# Reading a nanobody interface with a DUF6894 protein

A phenylalanine with aliphatic and acidic neighbours marks the binding site on our target, a DUF6894 domain-containing protein from the Rhizobium/Agrobacterium group. The site spans strands, a loop and one face of a helix.

Target sequence: MTEFYFNIVTAAGTILDDEGTDLRDLDIAQTQAVKDVRALMSDAILGGRDISGRVVEICDSSGEVLRTVPFMDTFTRES

Starting nanobody: QVQLVESGGGLVQAGGSLRLSCAASGSISSIRNMGWYRQAPGKQRELVAAIGSKGGTLYADSVKGRFTISRGNAKNTVYLQMNSLSVEDTAVYYCAASDRKRLWAMLSDSSPAYWGQGTQVTVSS

Backbone model:
């Protein structure tokens, strides 16, 4: 188990995850981040807002970024 | 099996203050985040404030500096202190609770698993 922090980087600044989550590995952390990001984008679209330019940074307890998950990478665009 | 009961709503003049309370009961060990949402007539329900199990907080931009969320000693009660109220704050206020791990998941109103029945806050000019 490793503690991961899921910070959201926006144009106006970073929304910090100050609570952290104990998860088995980084792949599981990314899977959870994708689900949460999709929920945020769904609410934003219903309100007429596009937040797909945001990014989640998955960090360790020291603040080191272990992985980035762009909001735009959490869904498939129709070509 | 979590029940949320709001109290403290009512009628107040603009510039006034109210304090909302929400008590959780039942299988409360699964609750991580609690918060307040509001819905005005004809509008979508929106997050007002949320508080996590470690004391982290989030506020809607429209209430920052005026509203304060806090959590009671046993962590099963949350309060919303609402100061400098204006007519635009008139809404039904709902307490909500989530077992989701990230506090910012509360920015989505699909995140909470449990909802109170709501308490009316009316601000008169």
């Amino acid at each position: 188990m490793t503690e991961f922090y899921f910070n959201i980087v926006t144009a106006a600044g970073t929304i910090l995850d100050d609570e952290g989550t104990d998860l088995r590995d980084l792949d599981i952390a990314q899977t959870q981040a994708v689900k949460d990001v999709r929920a945020l984008m769904s609410d934003a679209i219903l309100g007429g807002r596009d937040i797909s330019g945001r990014v989640v940074e998955i960090c360790d307890s020291s603040g080191e970024v272990l992985r980035t998950v762009p909001f735009m990478d959490t869904f498939t665009r129709e070509s | 099996q979590v029940q949320l009961v709001e109290s403290g709503g009512g009628l107040v003049q603009a510039g006034g203050s109210l304090r909302l309370s929400c008590a959780a009961s039942g299988s409360i060990s699964s609750i991580r985040n609690m918060g307040w949402y509001r819905q005005a007539p004809g509008k979508q329900r929106e997050l007002v404030a949320a508080i996590g199990s470690k004391g982290g907080t989030l506020y809607a931009d429209s209430v920052k500096g005026r509203f304060t969320i806090s959590r009671g000693n046993a962590k099963n009660t949350v309060y919303l202190q609402m100061n400098s109220l204006s007519v635009e704050d008139t809404a039904v206020y709902y307490c909500a609770a989530s077992d989701r791990k990230r506090l910012w998941a509360m920015l989505s109103d699909s995140s909470p698993a449990y909802w109170g029945q709501g308490t009316q806050v009316t601000v008169s000019s």

Every structure here, and every gain, loss or tie, is a computed estimate rather than a measurement. Numbering is sequential along each chain, with no antibody scheme.

At the start, the binder's CDR3 loop sets Trp104 against that phenylalanine, target Phe6, while binder Arg100 and Arg102 pair with target Asp36. In CDR2, Lys54 meets target Glu3 and Glu19. Each step mutates the running best, and only improvements carry forward.

## Step 1: K54H and S108R

A colleague expects K54H with S108R to weaken binding. Do you agree?

Prediction: No, binding is comparable. Binder Arg108 forms a salt bridge with target Asp43, where serine made a hydrogen bond, but His54 loses lysine's bridge to target Glu3 and its hydrogen bonds to Glu19. The pose shifts, and gain and loss may cancel.

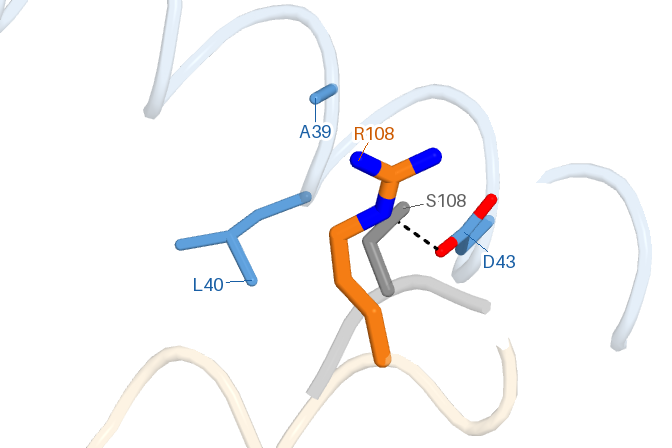
S108R beside target Ala39, Leu40 and Asp43, with the old side chain gray, the new one orange and target residues blue. Dashes in these pictures mark polar contacts in a single prediction; the text counts only contacts that most of the models share.

## Step 2: S53F

Suppose someone swaps in S53F. Is that an upgrade?

Prediction: No, more of a wash. The phenylalanine rests against target Glu19, which serine only grazed, but the binder shifts and its Lys54 loses polar contacts with target Glu3 and Glu19.

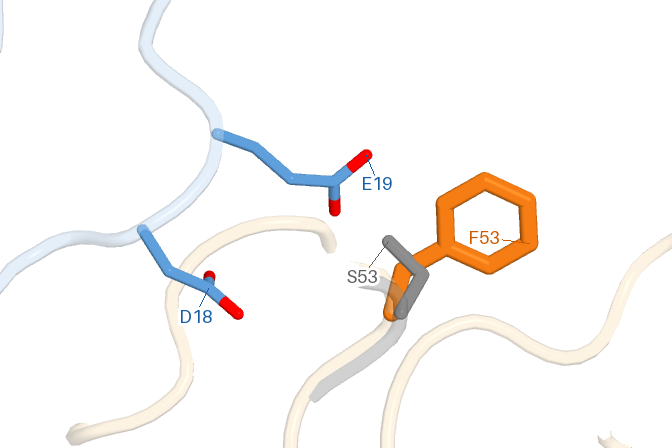
S53F near target Asp18 and Glu19, with the old binder laid onto the new pose.

## Step 3: G52Y

Which label fits G52Y: beneficial, detrimental or neutral?

Prediction: Detrimental. Binder Gly52 just brushes target Glu19, and with tyrosine there the binder cannot be placed reliably. A ring may simply not fit.

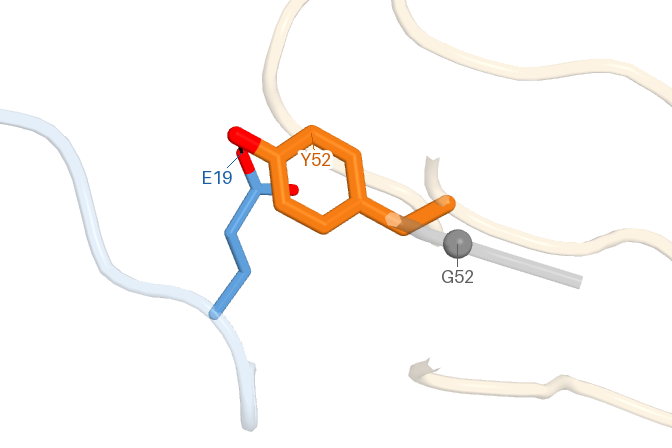
G52Y near target Glu19.

## Step 4: G52R

Would ordering G52R give you a better binder?

Prediction: No, a worse one. Although arginine complements the charge of nearby target Glu19, the pose is again uncertain. Both results suggest a need for glycine's small size or backbone freedom.

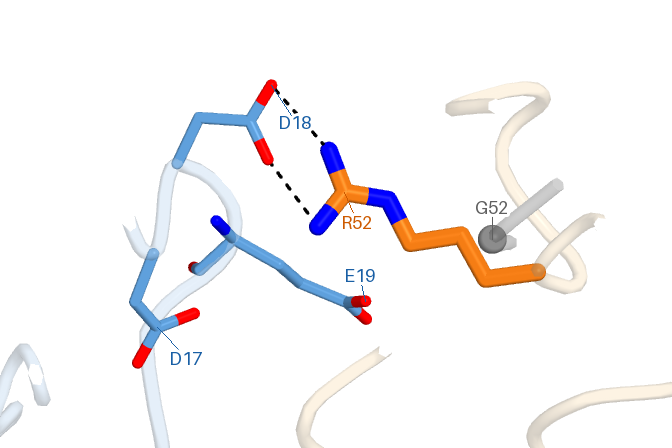
G52R near target Asp17, Asp18 and Glu19.

## Step 5: D109R

Your colleague predicts that D109R binds more poorly than the running best. Is that so?

Prediction: No, it binds more strongly, and D109R carries forward. Binder Asp109 held a negative charge close to target Asp43. Arginine keeps the backbone hydrogen bond and replaces that likely repulsion with a salt bridge.

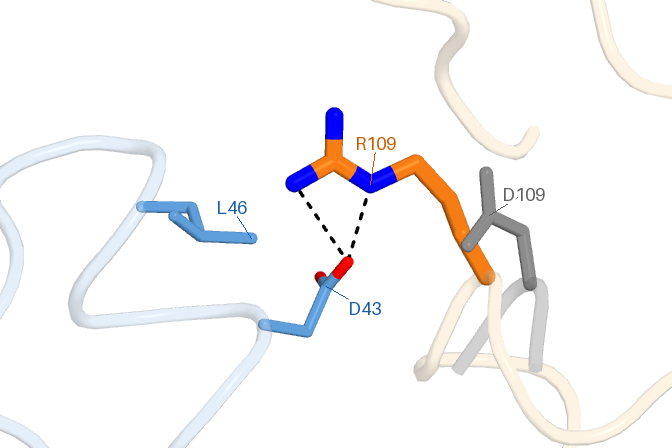
D109R beside target Asp43 and Leu46.

## Step 6: S108A

Suppose S108A goes in next. Is it an upgrade?

Prediction: Yes, an upgrade, and it is kept. Alanine gives up serine's hydrogen bond to the backbone of target Ala39 but still nestles against Ala39 and Leu40. A methyl group probably suits this nonpolar patch better than a hydroxyl.

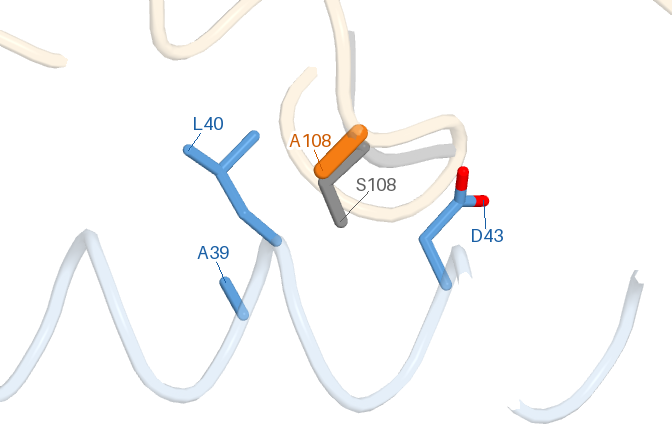
S108A beside target Ala39, Leu40 and Asp43.

## Step 7: L107D

Is L107D beneficial, detrimental or neutral?

Prediction: Strongly detrimental. Binder Leu107 only skims target Leu40 and Asp43, whereas aspartate bridges to target Arg49 and Arg54. However, the pose shifts and binder Lys54 loses its bonds to target Glu3 and Glu19. New salt bridges apparently need not repay a rearranged interface.

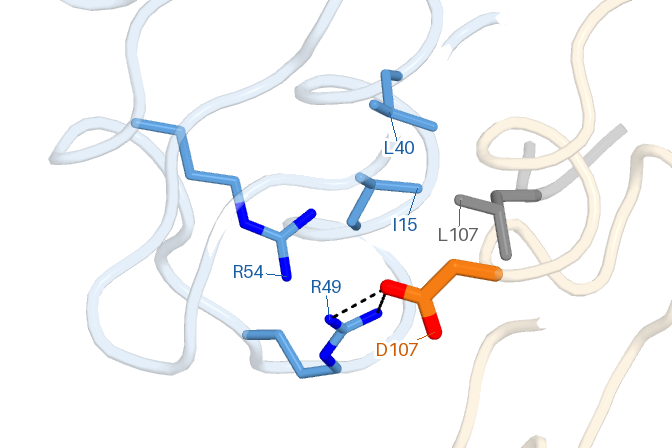
L107D with target Ile15, Leu40, Arg49 and Arg54.

## Step 8: S53R and G56R

Would ordering S53R with G56R get you a better binder?

Prediction: Yes, a better binder, and both mutations carry forward. Binder Arg56 keeps glycine's backbone hydrogen bond to target Glu19, lies along Asp18 and Glu19, and bridges to Asp18. Binder Arg53 adds a backbone bond to target Glu19. Positive charge plausibly suits this acidic loop, though this step cannot divide the credit.

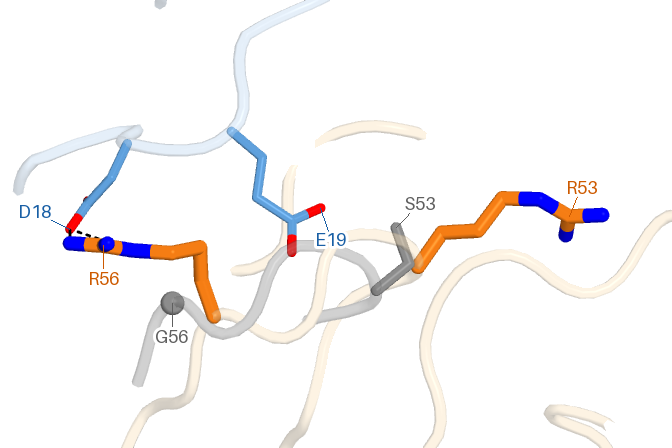
G56R and S53R beside target Asp18 and Glu19.

## Step 9: R56G and A105R

Your colleague expects weaker binding from R56G with A105R. What is your view?

Prediction: Binding is weaker, as your colleague expects. Binder Arg105 bridges to target Asp36, which alanine hardly reached, but Gly56 gives up the packing and salt bridge at target Asp18. Other CDR2 bonds go too, and the losses seem to outweigh the gain.

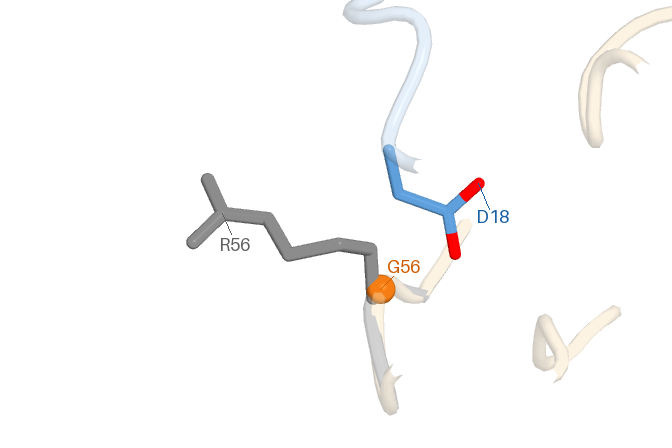
R56G near target Asp18, with the old binder laid onto the new pose.

## Step 10: A105R

Suppose A105R goes in alone. Is that an upgrade?

Prediction: No, a wash. The bridge to target Asp36 forms again, while binder Lys54 loses its bridge to target Glu3. This tie points to R56G as the likely liability in step 9.

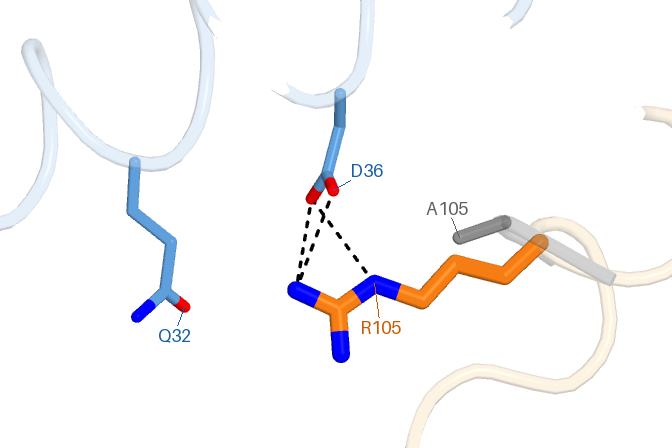
A105R beside target Gln32 and Asp36.

## Step 11: R53S

How would you label R53S: beneficial, detrimental or neutral?

Prediction: Neutral, so the running best keeps Arg53. Serine makes the same backbone hydrogen bond to target Glu19, which suggests that G56R supplies the gain in step 8.

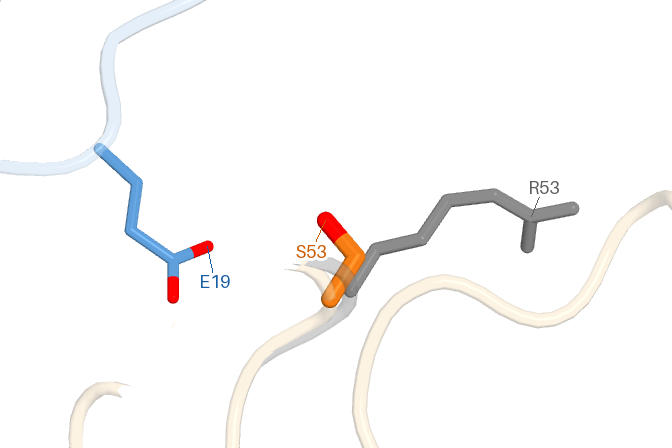
R53S beside target Glu19.

## Step 12: R100E and K101P

Would ordering R100E with K101P improve on what you have?

Prediction: No, it gives a worse binder. Binder Arg100 contacts target Lys35 and bridges to Asp36, whereas glutamate finds no lasting partner, perhaps repelled by that aspartate. Binder Pro101 retains lysine's contact with target Thr21. The charge reversal is the likelier cause, though it is not isolated.

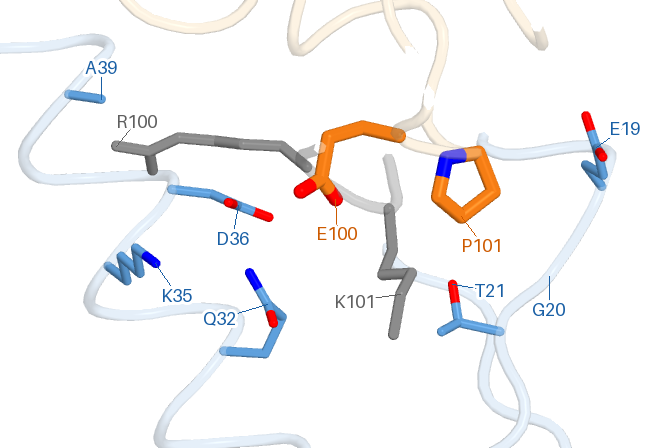
K101P and R100E with target residues including Glu19, Thr21, Lys35 and Asp36.

## Step 13: R100K and R102H

Your colleague predicts poorer binding for R100K with R102H. Does that hold?

Prediction: Yes, and by a wide margin. Binder Lys100 stays positive yet makes no stable contact. Binder His102 still touches target Phe6 and hydrogen-bonds to Asp17 and Asp36, but lacks arginine's salt bridge and its bonds to target Thr21 and Gln32. Arginine's reach and forked tip may matter at either position.

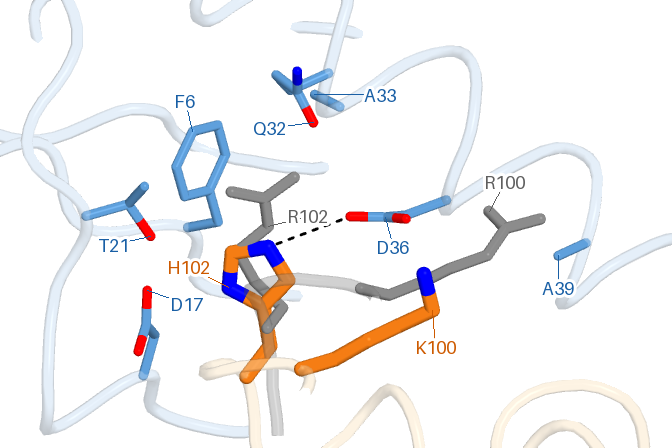
R102H and R100K with target residues including Phe6, Asp17, Thr21, Gln32 and Asp36.

## Step 14: R56L and K101P

Suppose someone introduces R56L and K101P. Is the pair an upgrade?

Prediction: No, about even. Binder Leu56 loses the salt bridge but leans on target Leu16 and Asp18, so packing may stand in for charge. Binder Pro101 again touches target Thr21, and its apparent tolerance here casts more suspicion on R100E in step 12.

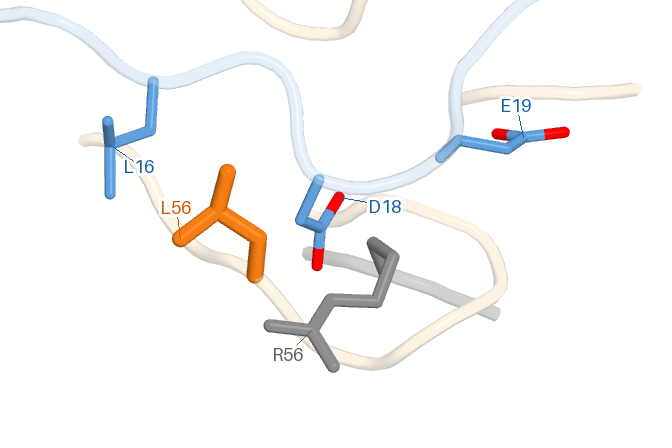
R56L beside target Leu16, Asp18 and Glu19.

## Step 15: R56G

Is R56G alone beneficial, detrimental or neutral?

Prediction: Detrimental. Glycine preserves the backbone bond to target Glu19 but loses the packing and the bridge to Asp18. Read alongside the leucine result, this suggests that the position needs a side chain that reaches the target loop.

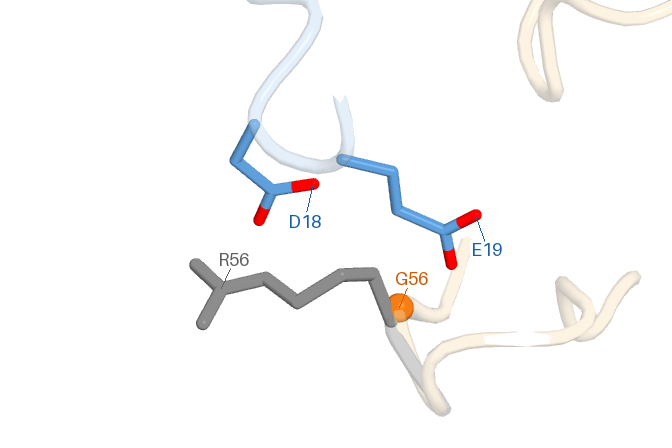
R56G beside target Asp18 and Glu19.

## Step 16: R100Y

Would an order for R100Y bring you a better binder?

Prediction: No, a far worse one. Tyrosine scarcely reaches target Lys35 and Asp36, losing arginine's hydrogen bond to the Lys35 backbone and its bridge to Asp36. Bulk alone seems unable to replace those polar contacts.

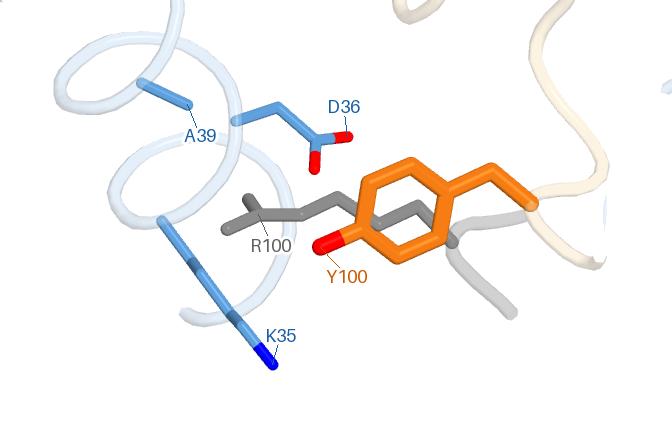
R100Y near target Lys35, Asp36 and Ala39.

## Step 17: A108M and R109N

Your colleague expects A108M with R109N to bind less well. Would you say the same?

Prediction: Yes, far less well. Binder Met108 still meets target Ala39 and Leu40 and adds Asp43, but binder Asn109 loses arginine's salt bridge and hydrogen bonds to that aspartate. The pose shifts, and either crowding or lost charge could be responsible.

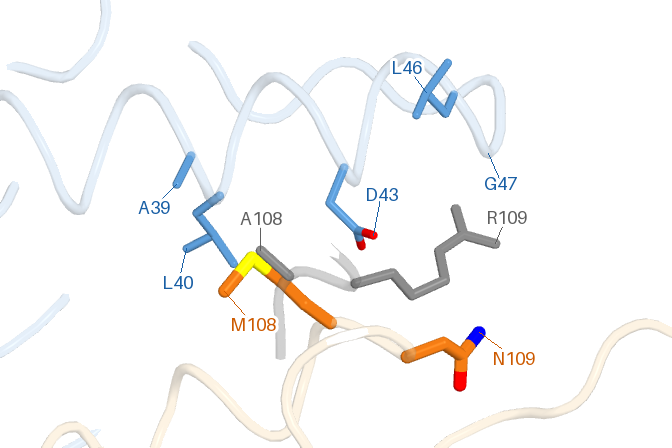
A108M and R109N with target Ala39, Leu40, Asp43, Leu46 and Gly47.

## What this target wants

The best design overall comes from step 8 and carries S53R, G56R, S108A and D109R. It is predicted to be far better than the start, with a confidently modelled interface.

Final sequence: QVQLVESGGGLVQAGGSLRLSCAASGSISSIRNMGWYRQAPGKQRELVAAIGRKGRTLYADSVKGRFTISRGNAKNTVYLQMNSLSVEDTAVYYCAASDRKRLWAMLARSSPAYWGQGTQVTVSS

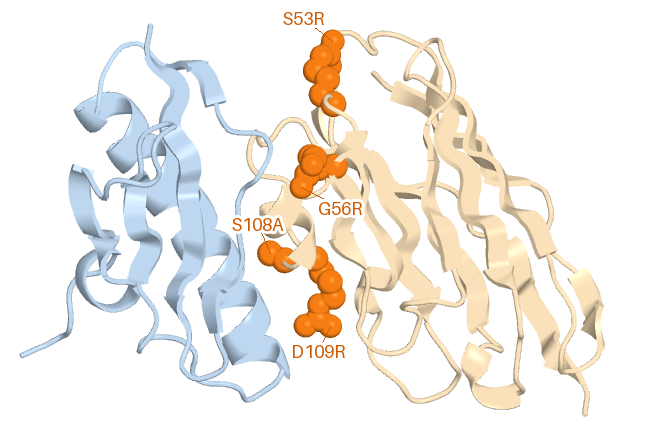
The whole final complex, with the target pale blue, the binder pale orange and side chains that differ from the start as orange spheres.

The predictions favor arginines aimed at particular acids around a nonpolar centre. Binder Trp104 fills that centre, against target Phe6, Ile8, Ile15 and Leu40, although no step tests it. On the helix, they favor binder Arg100 and Arg102 at target Asp36, binder Arg109 at target Asp43, and a small nonpolar residue at binder position 108. The evidence for Arg102 is less direct, since it changes only in a pair.

In CDR2, the predictions favor glycine at 52 and a side chain at 56 that reaches target Asp18, either arginine or possibly leucine. Binder positions 53 and 105, and probably 101, are more forgiving. The predictions argue against bulk at binder position 52, acids at 107 or 109, and replacing Arg100. An added salt bridge is best judged together with the contacts lost elsewhere.